# Side-chain changes in a minibinder for a Flavobacteriaceae glycosyltransferase

The target was a putative glycosyltransferase protein from Flavobacteriaceae.

Target sequence: MTKKVSIIVPCYNQAHYLKDALRSVLCQTFTNWECIIVNDGSPDNTKTIASQWCAKDDRFVYLEKQNGGLSSARNAGIQIAKGEFILPLDADDLIHQEYLEKLVPVLNQNKKLAIVSCYSNFL

Starting binder: QPLPHLHHFLYRKFKYFEKYRKFLEEKAKEFAKELEEGEEPEEIEENEDGDKIYYKTFEDEDGNEFEFAIIQPPQ

Backbone model:
């Protein structure tokens, strides 16, 4: 199974927000993604919430590591990412449901591009 | 309404990604500010949906080139 986008969700002690972030990923109109939830050794119920999402949809992947900071958690997710493109998404943030549908073709059609973004007031 | 700013960043996966991530984000934000101030981008394309795609190339101190795009859907 070849994935186009790896969405990396590093999480520490933010279980309360995690559900909304993961729902915004699930609702993407573009579907060829994996979502790697990296639990940076959270003391809250992050593991339980992440496990529920992985059971619901096999595009969610759970990775747990010893606490080392969100940058180390992001790196851990990137190391196992299978996607051609990377979308870092903080556990307390959201993405618009059309984000990937609009931006993936831009990167896919121009191999020289390193990065693409869009204006937030449109979305 | 808040002032326009960039909505997340989608990256091509490449060797040494984390080394360049912050540089790429800072240059993309700089590019967006230039566009808001009325500077012309290096290239403009329009896709089939009417989105405008603005391009700019930046170099790091070692001469490595990075191309950025900002997409603006039709209003």
């Amino acid at each position: 199974m070849t994935k186009k986008v790896s969405i990396i969700v590093p999480c520490y002690n933010q279980a309360h927000y995690l559900k909304d972030a993961l729902r915004s990923v699930l609702c993407q109109t573009f579907t060829n993604w994996e979502c790697i939830i990296v639990n940076d050794g959270s003391p809250d119920n992050t593991k339980t919430i992440a496990s529920q999402w992985c059971a619901k949809d096999d595009r969610f992947v759970y990775l747990e590591k010893q606490n080392g900071g969100l940058s180390s958690a992001r790196n851990a997710g990137i190391q196992i990412a299978k996607g051609e493109f990377i979308l870092p998404l903080d556990a307390d943030d959201l993405i618009h449901q059309e984000y990937l549908e609009k931006l993936v073709p831009v990167l896919n059609q121009n191999k020289k591009l390193a990065i693409v973004s869009c204006y937030s007031n449109f979305l | 309404q808040p002032l326009p700013h960039l909505h997340h960043f989608l990256y091509r996966k490449f060797k040494y990604f984390e080394k360049y991530r912050k540089f790429l984000e800072e240059k993309a934000k700089e590019f967006a500010k230039e566009l808001e101030e009325g500077e012309e981008p290096e290239e403009i394309e329009e896709n089939e949906d009417g989105d405008k795609i603005y391009y700019k190339t930046f170099e790091d101190e070692d001469g490595n080139e990075f191309e950025f795009a900002i997409i603006q859907p039709p209003q």

Every structure and effect described here came from computational prediction, and no binding was measured.

## The first strand and the loop before it

The first design paired L10F, in the binder's first strand, with A32G, in its helix, and left predicted binding about level with the start. L10 lay among the target's hydrophobic F85, L87, L103, V104, L107 and V116. Phenylalanine kept these neighbours and reached target V5, I86 and L100, while G32 gained a backbone hydrogen bond to target Y119. The start remained the running best.

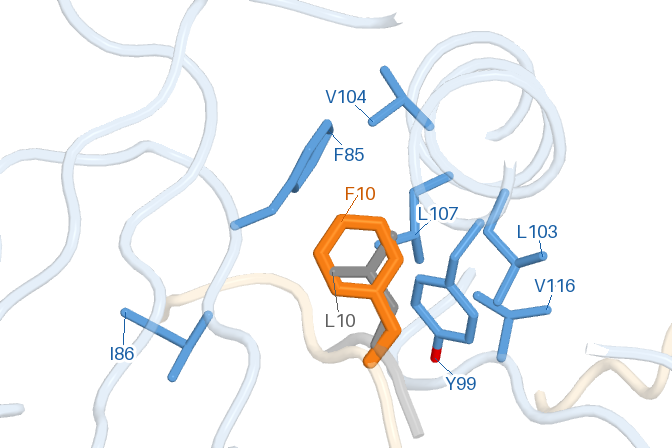
L10F beside target F85, L103, L107 and V116, with the old side chain gray, the new one orange and target residues blue. Throughout, dashed lines are the polar contacts of just the one model drawn; the discussion ignores those that don't recur across predictions.

P4D, in the N-terminal loop, and L10A together were predicted to bind much like the start, and were not kept. D4 lost proline's contact with target N121. A10 gave up the hydrophobic cluster but held its backbone hydrogen bond to target V116. The contacts do not explain why this cost so little.

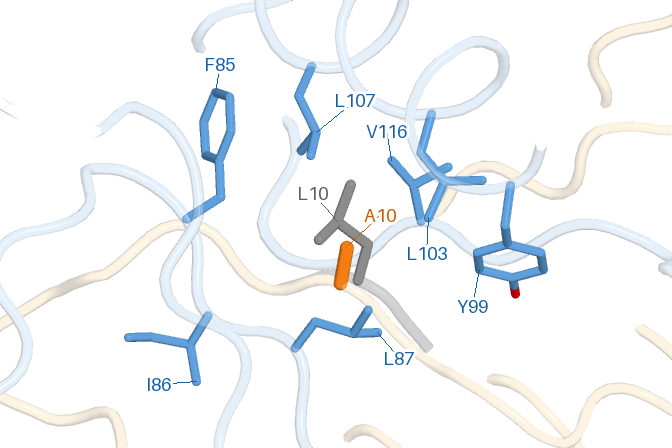
L10A with target F85, L87, L103 and L107.

H7R in the loop and E36L in the helix were predicted to boost binding. Histidine had rested against target Y99, C118 and S120, whereas the positively charged arginine formed a salt bridge with target D93. Leucine settled against target Y119, an aromatic ring that glutamate had only grazed. Either could have helped, and both entered the new running best.

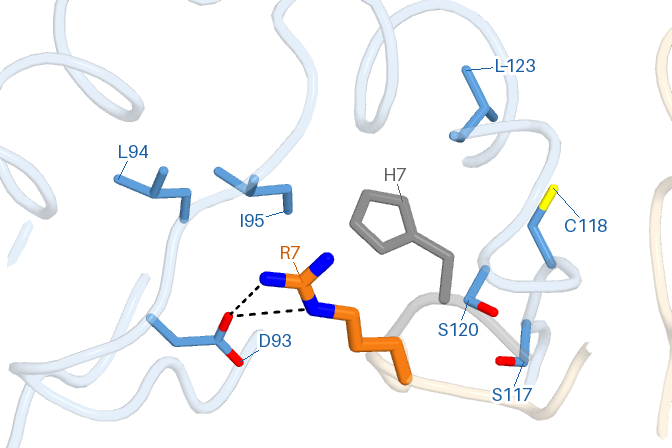
H7R with target D93, C118 and S120.

Combining the reversal R7H with Y11F, in the first strand, made no appreciable difference in silico, so the running best stood. H7 traded the salt bridge for contacts with target C118 and S120. F11, like tyrosine, touched target P88 and I115 and bonded to I86 through its backbone, suggesting that the hydroxyl was dispensable.

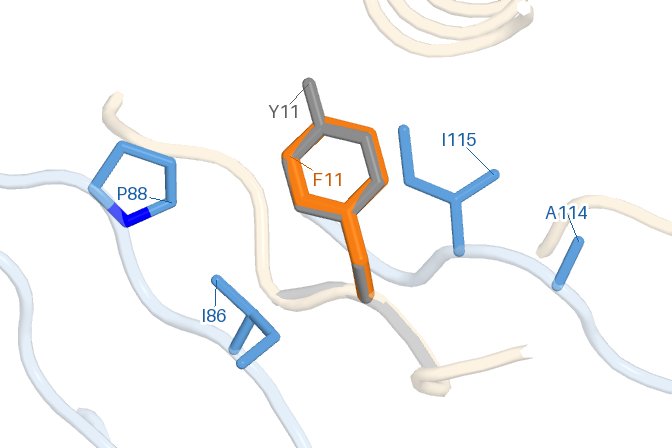
Y11F with target I86, P88 and I115.

The design with L6F and L10V was a poorer predicted binder and was dropped. In the loop, F6 kept leucine's contacts with target S117, C118 and Y119. The shorter V10 no longer reached target L100, V104 or V116 with its side chain. Since alanine had been tolerated there, lost bulk alone is an unconvincing explanation.

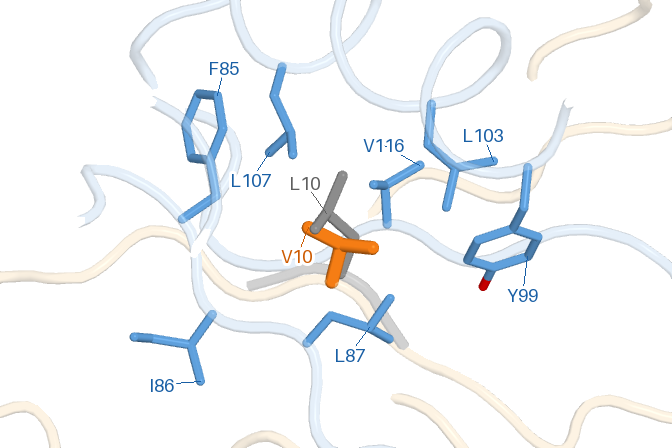
L10V with target F85, L87, L103 and L107.

## The fourth strand and its neighbours

L35I in the helix and I71K in the fourth strand were predicted to diminish binding and were discarded. Position 35 only brushed target Y119 with either side chain. I71 had nestled against target K102, L103 and C118. Lysine kept L103 and bonded to the K102 backbone, but binder D51 lost its salt bridge to K102. A positive charge may have been unwelcome beside that target lysine.

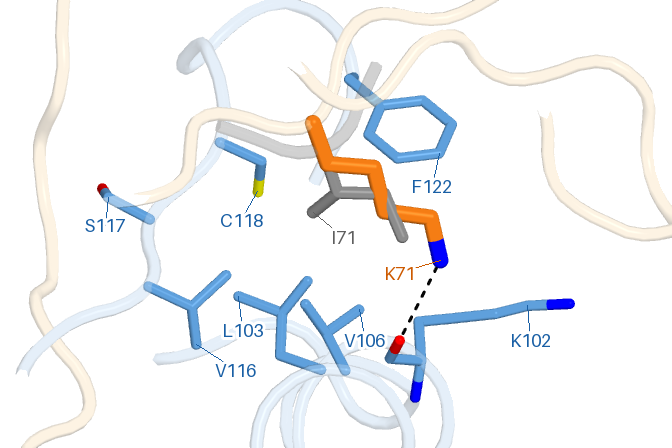
I71K with target K102, L103, C118 and F122.

With I53L in the third strand and I71Q, the binder underperformed the running best in silico. L53 still met target V106, while Q71 retained target L103 but lost K102 and C118. Both polar replacements at position 71 had given up C118, which suggested a preference for a hydrophobic side chain, though neither was tested alone. The pair was set aside.

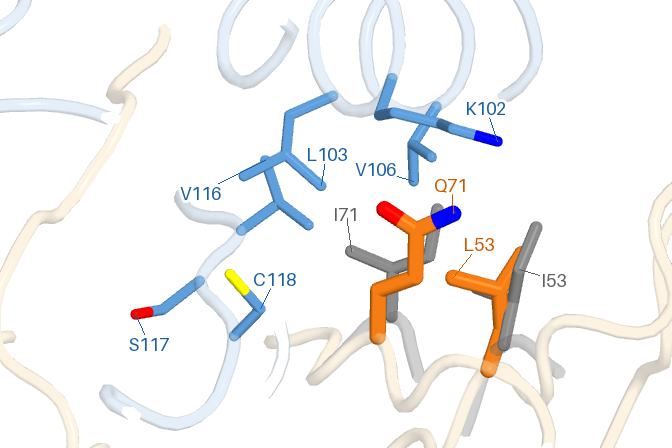
I71Q and I53L with target K102, L103, V106 and C118.

Predicted binding held steady with R7T and the fourth-strand change I70H, and neither was adopted. Threonine lost the salt bridge to target D93. H70 kept isoleucine's contact with target Y119 and added a hydrogen bond to S117, while the binder's loop exchanged backbone bonds along target C118 and S120. Gains may have offset losses.

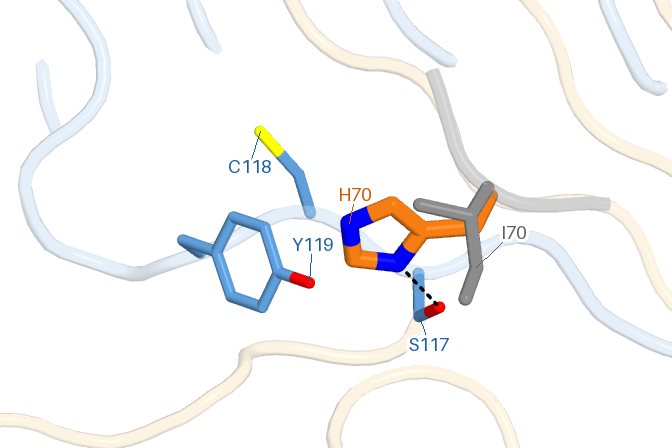
I70H with target S117, C118 and Y119.

R7E with F68Y, in the fourth strand, was predicted to bind worse, leaving the running best in place. Y68 touched target I115 as phenylalanine had. E7 lay against target S120, the salt bridge was gone, and binder H8 lost its hydrogen bond to target D93. Because histidine and threonine had been tolerated at position 7, repulsion from D93 was a more plausible cause than the missing bridge.

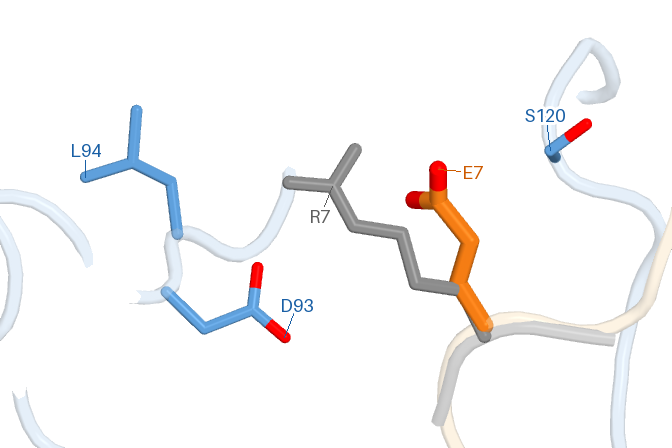
R7E with target D93, L94 and S120.

## The N-terminal segment and helix

L6P and the first-strand change R12Y gave a far poorer predicted binder and were rejected. R12 had formed a salt bridge with target E84 and hydrogen bonds to the backbone of target L107, N110, K111, L113 and A114. Tyrosine lay against E84 but kept only the bond to L107, probably because it lacks arginine's charge and several hydrogen-bond donors. P6 also lost target C118 and Y119.

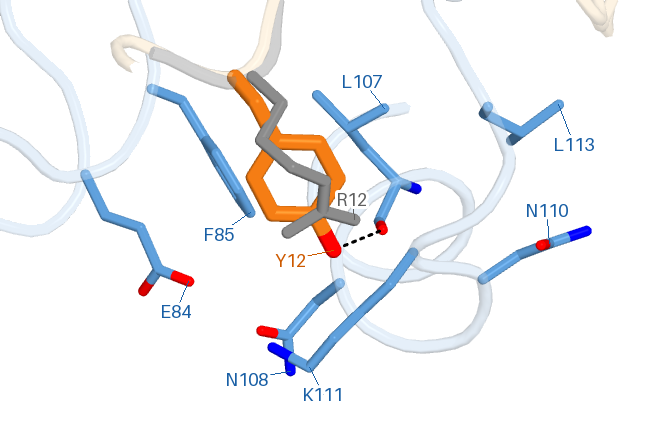
R12Y with target E84, F85, L107, N110, K111 and L113.

Together, L6Y and L35P were predicted to diminish binding sharply, and neither was retained. Y6 merely skimmed the stretch around target S117 and C118 where leucine had sat. Position 35 had little contact to lose, but proline cannot donate a backbone hydrogen bond and may have distorted the binder's helix.

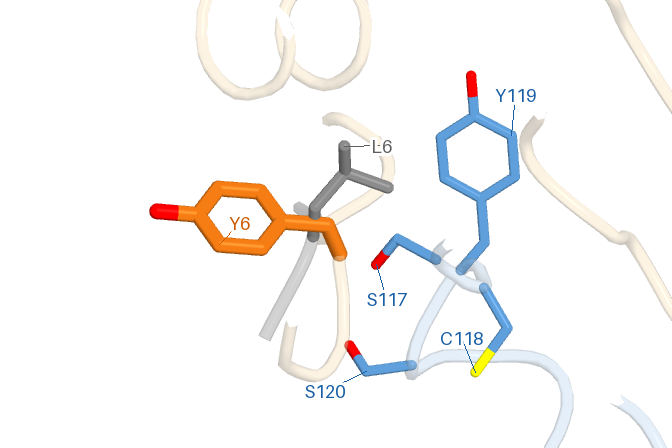
L6Y with target S117, C118, Y119 and S120.

The design carrying L10E and R12K was predicted to bind much worse and went no further. E10 put a negative charge among target F85, L103 and L107, where shedding water would probably be costly. K12 preserved arginine's positive charge and several backbone bonds, yet lost the salt bridge to target E84 and the bond to L113. Either change could have been responsible.

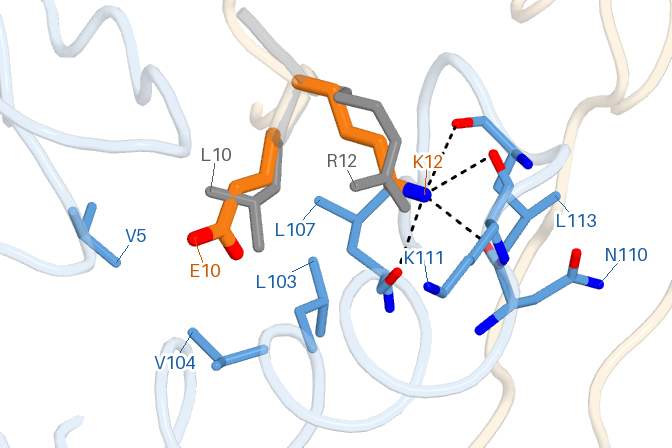
L10E and R12K with target L103, L107, N110, K111 and L113.

## Across the strands and helix

D51K in the third strand and Q72F in the fourth underperformed in silico and were left behind. Reversing the charge at position 51 removed the salt bridge to target K102, a likely contributor, and lysine lay against target F122 instead. At position 72, phenylalanine exchanged glutamine's contact with F122 for one with target Y119.

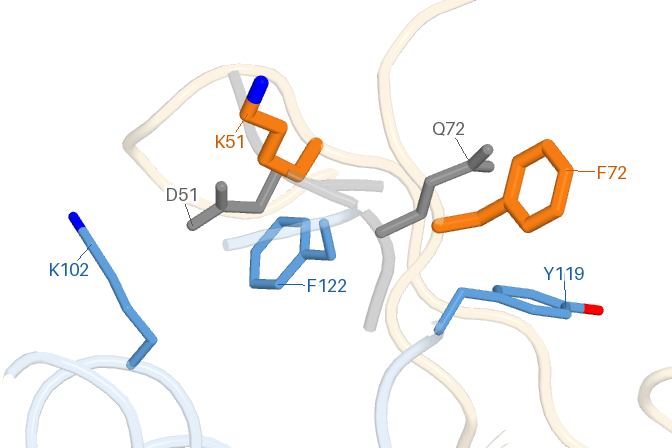
D51K and Q72F with target K102, Y119 and F122.

Y11F returned alongside E43K, in the second strand, and the pair outperformed the running best in silico. F11 again preserved tyrosine's contacts, and binder K13 gained a hydrogen bond to the backbone of target G83. Position 43 had no lasting target contact before or after. That G83 bond had also appeared in the earlier Y11F design, so the contacts left the gain largely unexplained. Both changes were carried forward.

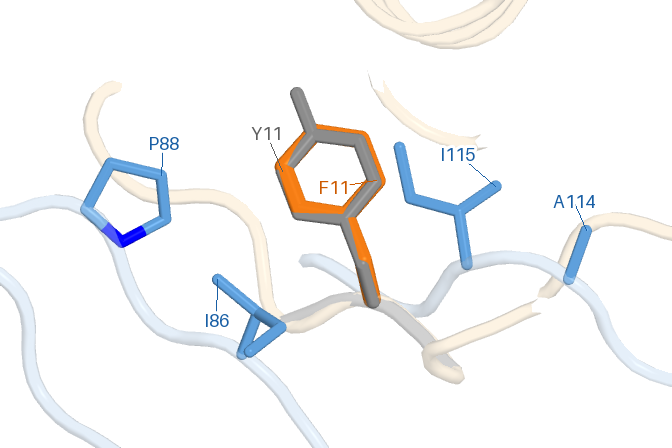
Y11F with target I86, P88, A114 and I115.

Predicted binding diminished greatly with I53K and I70R, and both were abandoned. Lysine all but lost isoleucine's hydrophobic contact with target V106. R70 kept target Y119 and bonded to S117 and the C118 backbone, while binder P4 and H5 lost contacts nearby. Similar loop losses had been tolerated with I70H, so the added positive charges or the weakened V106 contact may have mattered more.

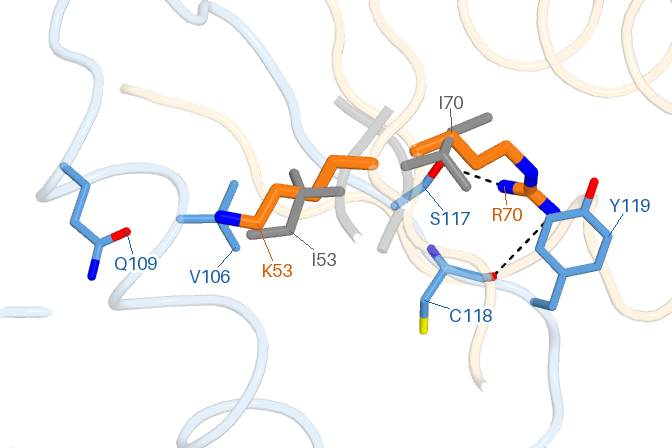
I70R and I53K with target V106, S117, C118 and Y119.

E67L and F68V, adjacent in the fourth strand, made a better predicted binder and became part of the running best. L67 gave up glutamate's hydrogen bond to target N110 but lay against K112 as well as L113. The smaller V68 still touched target I115, which binder L24 now reached too. Nonpolar side chains may have fitted this surface more snugly, and valine suits strands, but the two effects could not be separated.

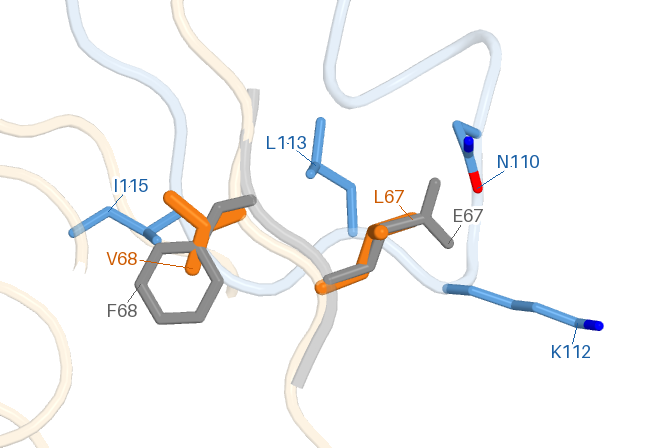
E67L and F68V with target N110, K112, L113 and I115.

Two helix changes, F17M and the reversal L36E, left predicted binding essentially unchanged and were not taken up. Methionine, also hydrophobic, met target I78 and I86 as phenylalanine had. E36 lost the contact with target Y119, suggesting that leucine was not essential there.

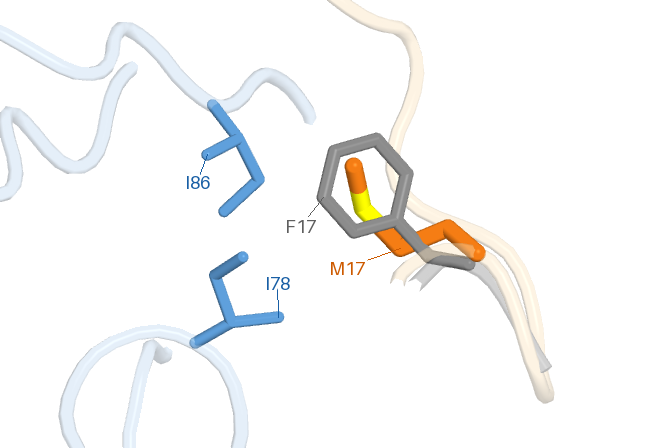
F17M with target I78 and I86.

## The complex as a whole

The overall best design carried H7R, Y11F, E36L, E43K, E67L and F68V. It was predicted to bind far better than the start, with a confidently modelled interface.

Final binder: QPLPHLRHFLFRKFKYFEKYRKFLEEKAKEFAKELLEGEEPEKIEENEDGDKIYYKTFEDEDGNEFLVAIIQPPQ

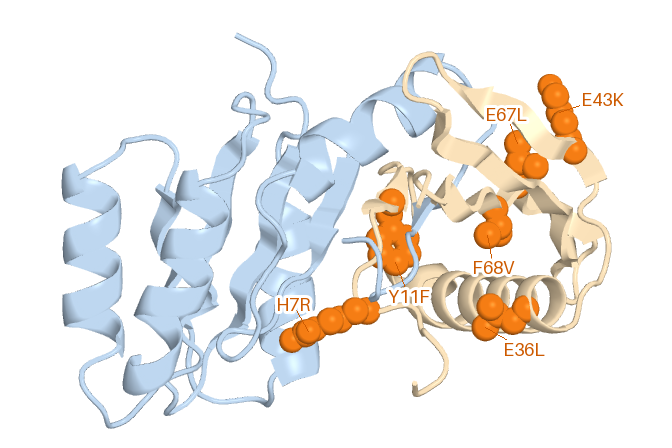
The final complex, with the target pale blue, the binder pale orange and side chains that differ from the start shown as orange spheres.

## What this target wants from a binder

The predictions favored a binder whose first and fourth strands hydrogen-bond to the target's backbone, through binder positions 10 to 13, 67, 69 and 71. Around these, they favored nonpolar side chains: leucine at 6 along target S117 to Y119, leucine or phenylalanine at 10 in the hydrophobic cluster (though alanine was tolerated), an aromatic at 11, a hydrophobic residue at 17, isoleucine at 53 and 71, and leucine with valine at 67 and 68.

Among charged residues, the predictions favored binder R12 for target E84 and the nearby backbone, and binder D51 for target K102. Binder R7 paired with target D93 but appeared replaceable.

Changes were always tested in pairs, so individual cautions are inferences. The predictions argued against negative charge at binder positions 7 and 10, lysine at 51 or 53, arginine at 70, polar residues at 71, replacing L6 or R12, and proline within the helix.